# Fitting a minibinder to a YqaJ recombinase domain

The surface this binder covers is largely hydrophobic: a stretch of helix rich in phenylalanine and leucine, bordered by loops and a few polar side chains. It belongs to a YqaJ viral recombinase domain-containing protein from Ixodidae, and the sequence used may be just one domain of that protein.

Target sequence: MNRGLLCEPEARKAFQDKKDSHVELEVTETGLFLSRHHTFLGASPDGLVKCKCCAPRLLEIKVPLKIQDFAKRQLRVGELKKSSGYYTQVQVQMGVTGVNTCMLFRYSKEECRQISVPFDQSFFKEFIERCKFLFQLLASLHFH

The binder has 64 residues and faces the target with its first and third helices.

Starting design: MSPAQLFMKLVAVSHEGDPRGAEAMVEELKREAREARDPRDKEILRKLVMLGKIVREEIKRKNQ

Predicted structure:
């Protein structure tokens, strides 16, 4: 009866254990980040990964029932589809935090997989423009 | 989901431009507006339904 939603701490530990060879790897839980430049945006990554050998990276954990099903729906040639809502999620997280890489870690009882997703500045810029447009439109709507 | 989270999801749907996603989003917004208990949330969600319908029609027009 273990559901993926209940396994996030276990998944975080599994991620740290796989990466620990000769690097002072530290994974910290994060709270809500608010964008200084787009105050209507917030992000809540699952963690921040630091080590002595690498630039900081965000951690986003997914706990699908089966990793193969996640790959089929969300990946193309081993990369996260730009049309995936998860792509949007991690790009917003990176844009808000200023961290340029996110580790998408997928954990299940049988296995785990990870991919590195780089910040896509043009995607984020287009998303922000869309967000501003829709927010202004929303503010102008009446339904009386 | 909170109205703020639903708004951000709608922005993502608008950015993606998929007609099927747009239809699903409108139905999700209608359900959330129907189920909301807080009058302020309900008002915001009703506006989000209107915005969702606008986004849906824009996406349909672009895919002609």

Every structure and every effect on binding here comes from computer prediction, not measurement. Each candidate mutates the binder and is compared with the baseline, the best design up to that point.

## The hydrophobic patch around the target's L134 and L138

What happens when F7T puts a small polar residue in the binder's first helix? The candidate ranks far worse than the starting design. F7 lies against the target's C131, L134, F135 and L138, whereas with threonine the prediction cannot place the binder reliably. A large ring is probably needed to cover this nonpolar patch.

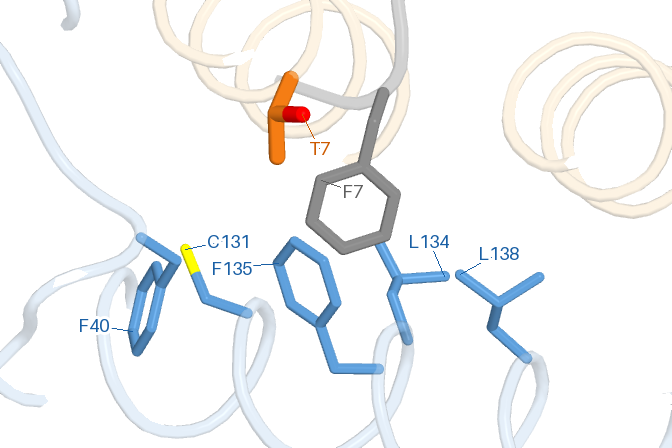
F7T is shown with the old side chain in gray, the new one in orange, and target residues F40, C131, L134, F135 and L138 in blue. The close-ups each come from a single predicted structure, whose polar contacts are dashed; only those that persist from model to model count as bonds in the text.

How does L51W, which enlarges a side chain in the third helix, fare? It scores far below the baseline. The leucine nestles among the target's L134, L137 and L138, and the tryptophan version has no dependable binding arrangement. The likely difficulty is fitting a broad, rigid ring into a space suited to leucine.

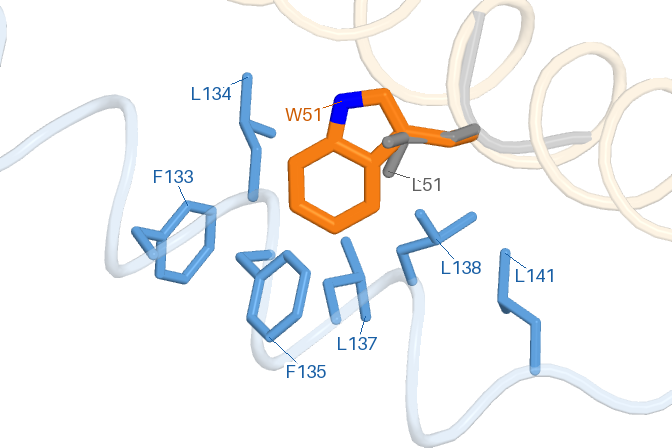
L51W is overlaid on the earlier design's pose, near target residues L134, L137, L138 and L141.

What does a positive charge do nearby, in L48R? This candidate is predicted to bind more weakly and is set aside. Both side chains touch the target's L138, and the binder's I54 even gains contact with target L141. The contacts do not explain the loss, though holding a charge against a greasy surface may be costly.

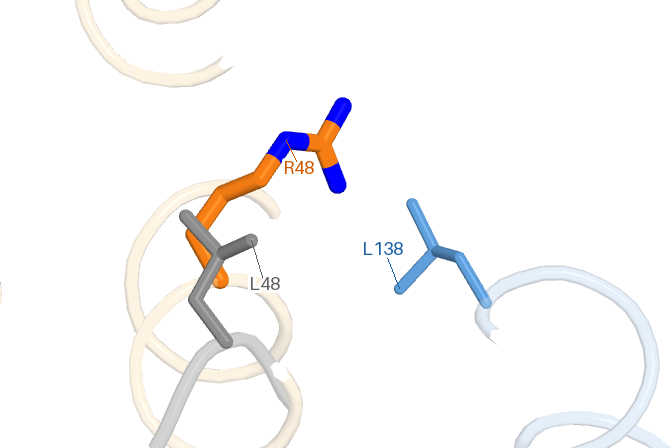
L48R is shown beside target residue L138.

## The surface around the target's T88, F123 and R130

Does it matter if E16F swaps an acid in the first helix for an aromatic ring? The ranking hardly moves, so E16 stays. Glutamate only grazes the target's S83, while phenylalanine rests against its K82, S83 and F123. Covering more surface does not by itself improve a design.

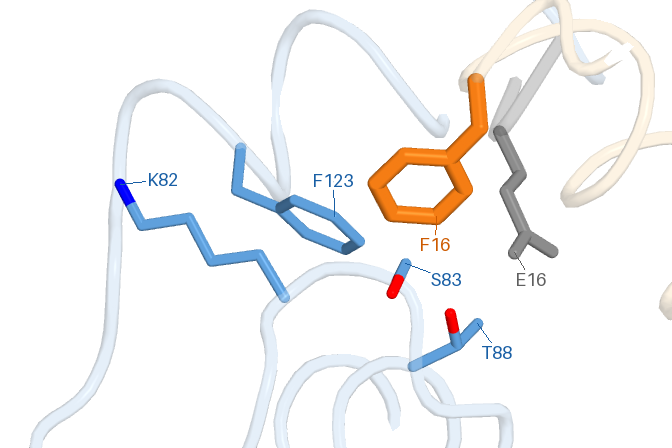
E16F appears with target residues K82, S83, T88 and F123.

What about S14Q, which lengthens a polar side chain on the same helix? The result is a large predicted loss. Serine sits against the target's R130, and with glutamine there is no trustworthy model of the complex to inspect. The helix may pass too close to the target here to admit a longer residue.

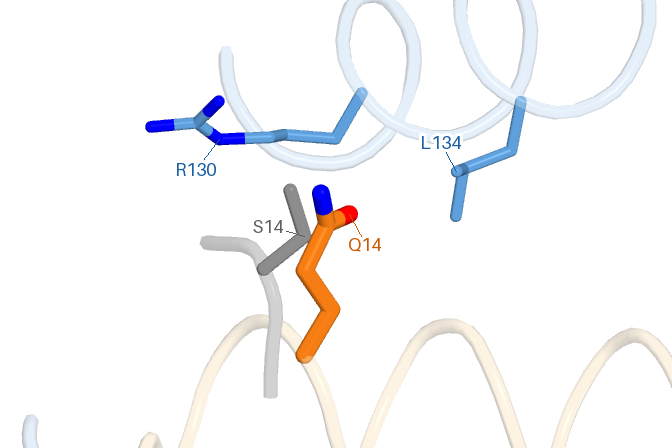
S14Q is drawn next to target residues R130 and L134.

One position along, how does H15F compare? It ranks better and becomes the baseline. Histidine contacts the target's F123, E126 and F127; phenylalanine keeps these and also reaches R130. A nonpolar ring plausibly suits the target's phenylalanines and the carbon stems of its charged residues. The binder's E16 also gains a hydrogen bond to target T88, which may contribute.

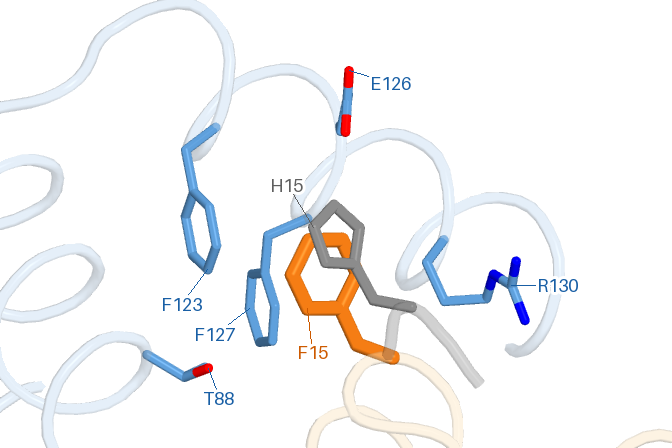
H15F sits among target residues T88, F123, E126, F127 and R130.

With F15 in place, what comes of shortening its neighbor through E16D? The candidate scores about level with the baseline and is not adopted. Aspartate forms a hydrogen bond to the target's T88 just as glutamate does, so either length of acid seems able to reach that hydroxyl.

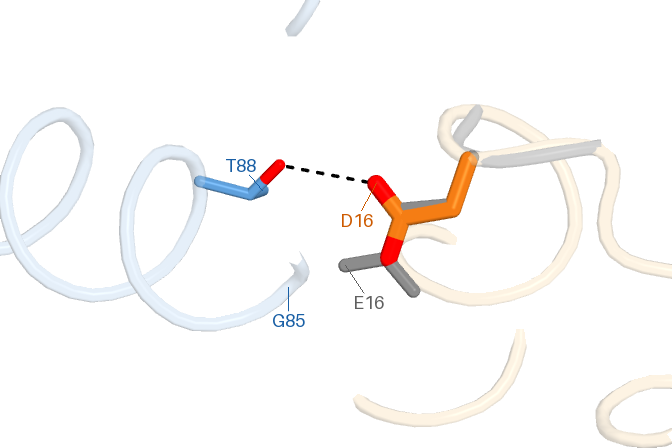
E16D is shown near target residues G85 and T88.

## Where both binder helices meet the target's R130 and L134

What if V55G removes a side chain from the third helix? The design comes out behind in the prediction. Valine only brushes the target's L134, and glycine makes no lasting contact. Meanwhile the target's L138 loses its contact with binder L51 and gains one with binder K47. Glycine may loosen the helix and shift its packing, which would let a marginal position matter.

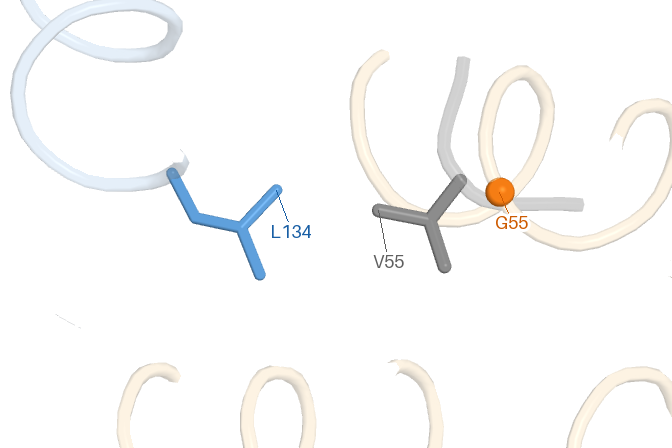
V55G appears beside target residue L134.

How does F15L/V55L/K62R, which alters both helices at once, turn out? It ranks worse, and none of its mutations is kept. L15 still meets the target's E126, F127 and R130 but not F123, L55 sits more fully on target L134, and R62, like the lysine, holds a positive charge near target R130. The binder's E16 trades its hydrogen bond to target T88 for contact with S83, while binder A12 now touches T88. Losing the ring at position 15 is a plausible cause, but the combination cannot establish that.

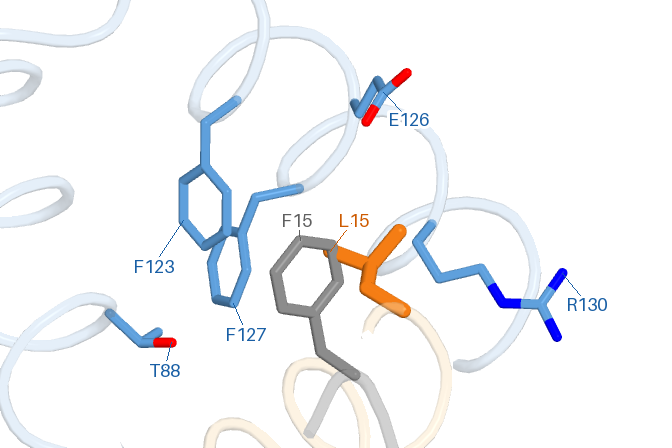
F15L is drawn with target residues T88, F123, E126, F127 and R130.

## The target's F40 to G42 loop and its surroundings

What follows when M8Q gives a first-helix side chain a polar tip? The candidate is predicted to bind more tightly, and Q8 joins F15 in the baseline. Methionine lies against the target's L41, F127 and C131. Glutamine keeps L41, lets go of the others and meets target G42, forming a hydrogen bond to its backbone. Loops often leave backbone groups available, and pairing with one seems to outweigh the lost hydrophobic contact.

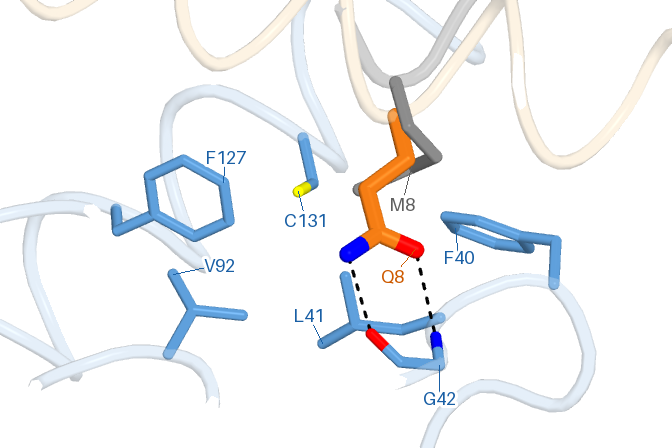
M8Q is surrounded by target residues F40, L41, G42, V92, F127 and C131.

Does adding a hydroxyl through F7Y make a difference? The prediction is essentially a tie, and F7 remains. In this baseline phenylalanine contacts the target's F40, L134, F135 and L138. Tyrosine retains them, adds target C131 and makes hydrogen bonds to the backbone of C131 and F135. Those bonds may only repay the cost of taking the hydroxyl out of water. Together with F7T, this suggests that the ring is what counts.

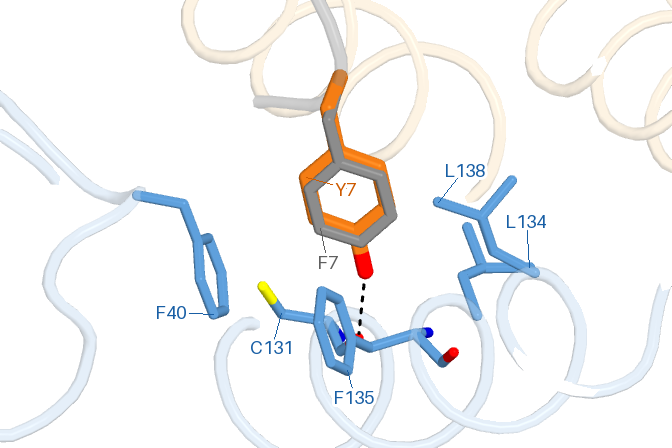
F7Y is shown against target residues F40, C131, L134, F135 and L138.

What is the effect of A12H, farther along the same helix? It scores below the baseline. Alanine makes only glancing contact with the target's T88 and F127, while histidine settles against T88. The contacts show no clear cause, although a bulky polar ring may crowd a spot where a methyl group fits.

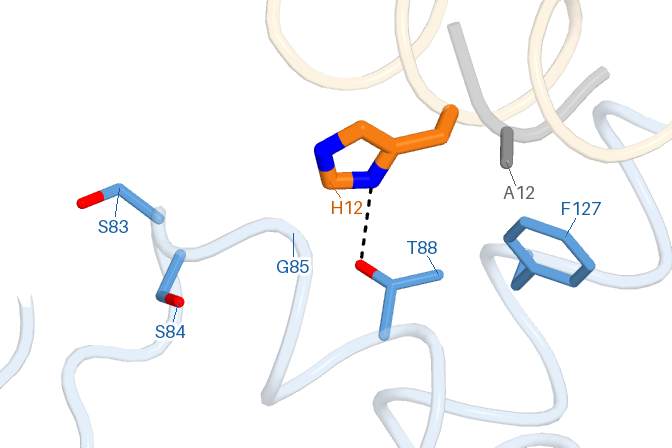
A12H appears with target residues S83, S84, G85, T88 and F127.

## Across the interface, from the target's T88 to L141

Where does E16N/G52A/I54M land? It comes out ahead in the prediction, and all three mutations enter the baseline. E16 rests on the target's T88 without a hydrogen bond in the preceding baseline, and N16 forms one. In the third helix, position 52 has no persistent target contact as either residue, and M54 only skims target L137 and L141, where isoleucine sat firmly on L137. Binder V55 also loses contact with target L134, and binder E58 loses a salt bridge to target R130. The hydrogen bond may help, or alanine may steady the helix, but no single mutation can take the credit.

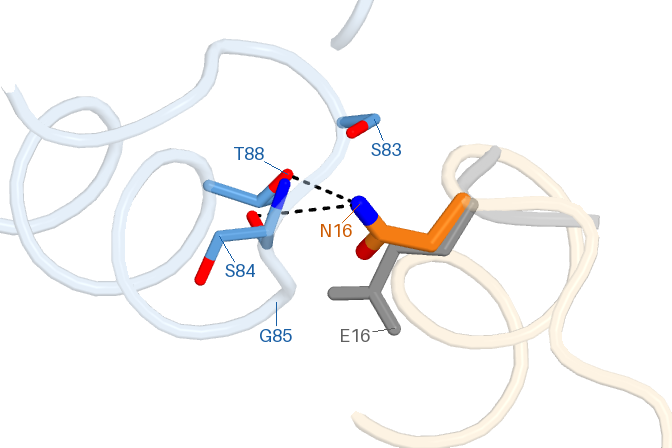
E16N is drawn near target residues S83, S84, G85 and T88.

Back at position 8, how does the short, nonpolar side chain of Q8V do? It brings a predicted loss, so glutamine stays. Valine still touches the target's L41 but has no polar tip for the backbone of G42. Glutamine has now outranked both methionine and valine, which supports the idea that its hydrogen bond matters.

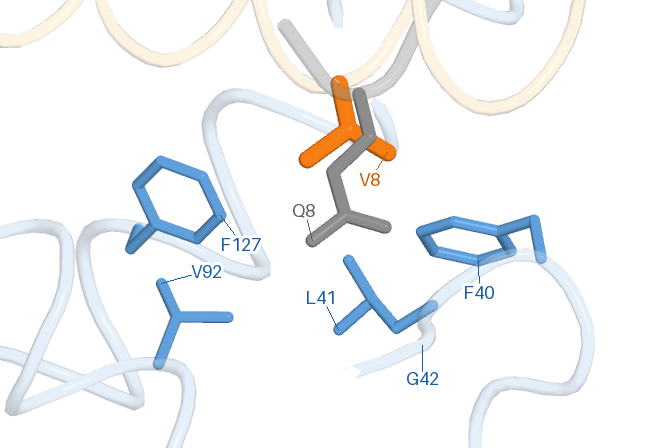
Q8V sits beside target residues F40, L41, G42, V92 and F127.

What happens when F15I replaces the ring with a branched side chain? The candidate is predicted to bind far more weakly. Isoleucine keeps the target's E126, F127 and R130 but loses F123, and binder N16 loses its hydrogen bond to target T88. New contacts from the binder's F7, A12 and S14, to target C131, T88 and R130 respectively, do not compensate. Both losses also appear in the candidate with L15, suggesting that phenylalanine reaches F123 and helps position the neighboring residue.

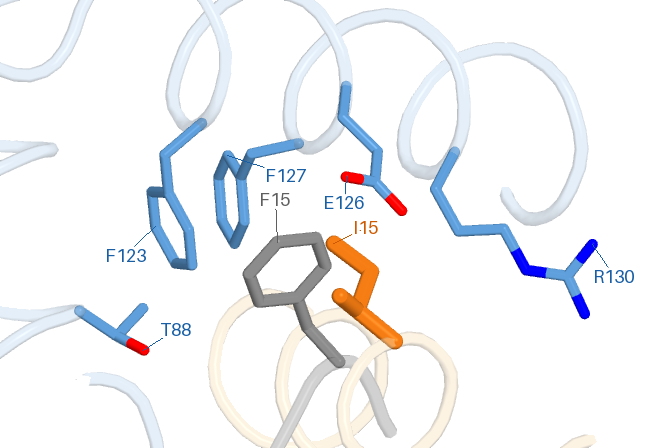
F15I is shown among target residues T88, F123, E126, F127 and R130.

How does the third helix take an aromatic residue, as in L48Y? The design ranks about the same, and L48 is retained. Tyrosine leans on the target's L138 as leucine does; binder K47 also reaches L138, and binder E58 regains its salt bridge to target R130. Set beside L48R, this suggests that the position tolerates bulk better than positive charge.

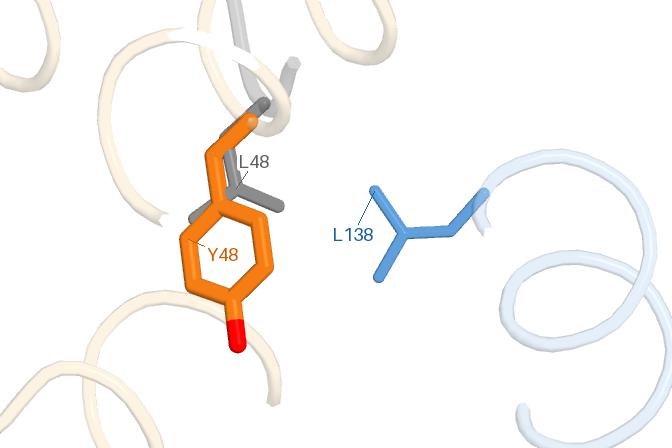
L48Y appears next to target residue L138.

And what does one extra carbon do in the first helix, in V11I? There is no clear predicted change, so the baseline stands. Valine contacts the target's F127, R130, C131 and L134, and isoleucine adds F40. There seems to be room for the larger residue but little to gain from it.

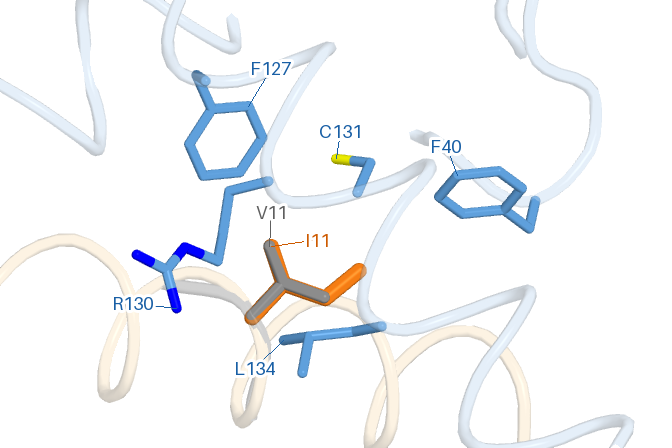
V11I is drawn with target residues F40, F127, R130, C131 and L134.

## The interface as a whole

The best design carries M8Q/H15F/E16N/G52A/I54M. It ranks far better than the starting design, and its interface is predicted with confidence.

Final design: MSPAQLFQKLVAVSFNGDPRGAEAMVEELKREAREARDPRDKEILRKLVMLAKMVREEIKRKNQ

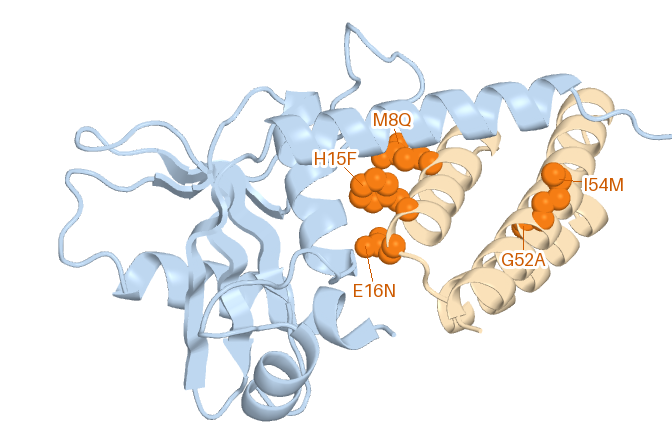
The final complex shows the target in pale blue and the binder in pale orange, with side chains that differ from the start as orange spheres.

The predictions favor a binder whose first helix presents aromatic rings on either side of a valine or isoleucine at position 11. Phenylalanine or tyrosine at 7 covers the target's L134, F135 and L138, while phenylalanine at 15 meets its F123 and F127. The third helix completes the hydrophobic face with leucine at 51 and leucine or tyrosine at 48.

Polar side chains are favored where they have a partner, most clearly glutamine at 8 with the backbone of target G42. Serine suits position 14 and forms hydrogen bonds to target R130 in the final model. Position 16 is permissive, and asparagine there is favored only as part of a set with A52 and M54.

The predictions argue against giving up the ring at 7 or 15, against the larger residues tried at 12, 14 and 51, and against valine at 8, arginine at 48 or glycine at 55. Against this target, they reward side chains matched to the local shape and chemistry more than added contact alone.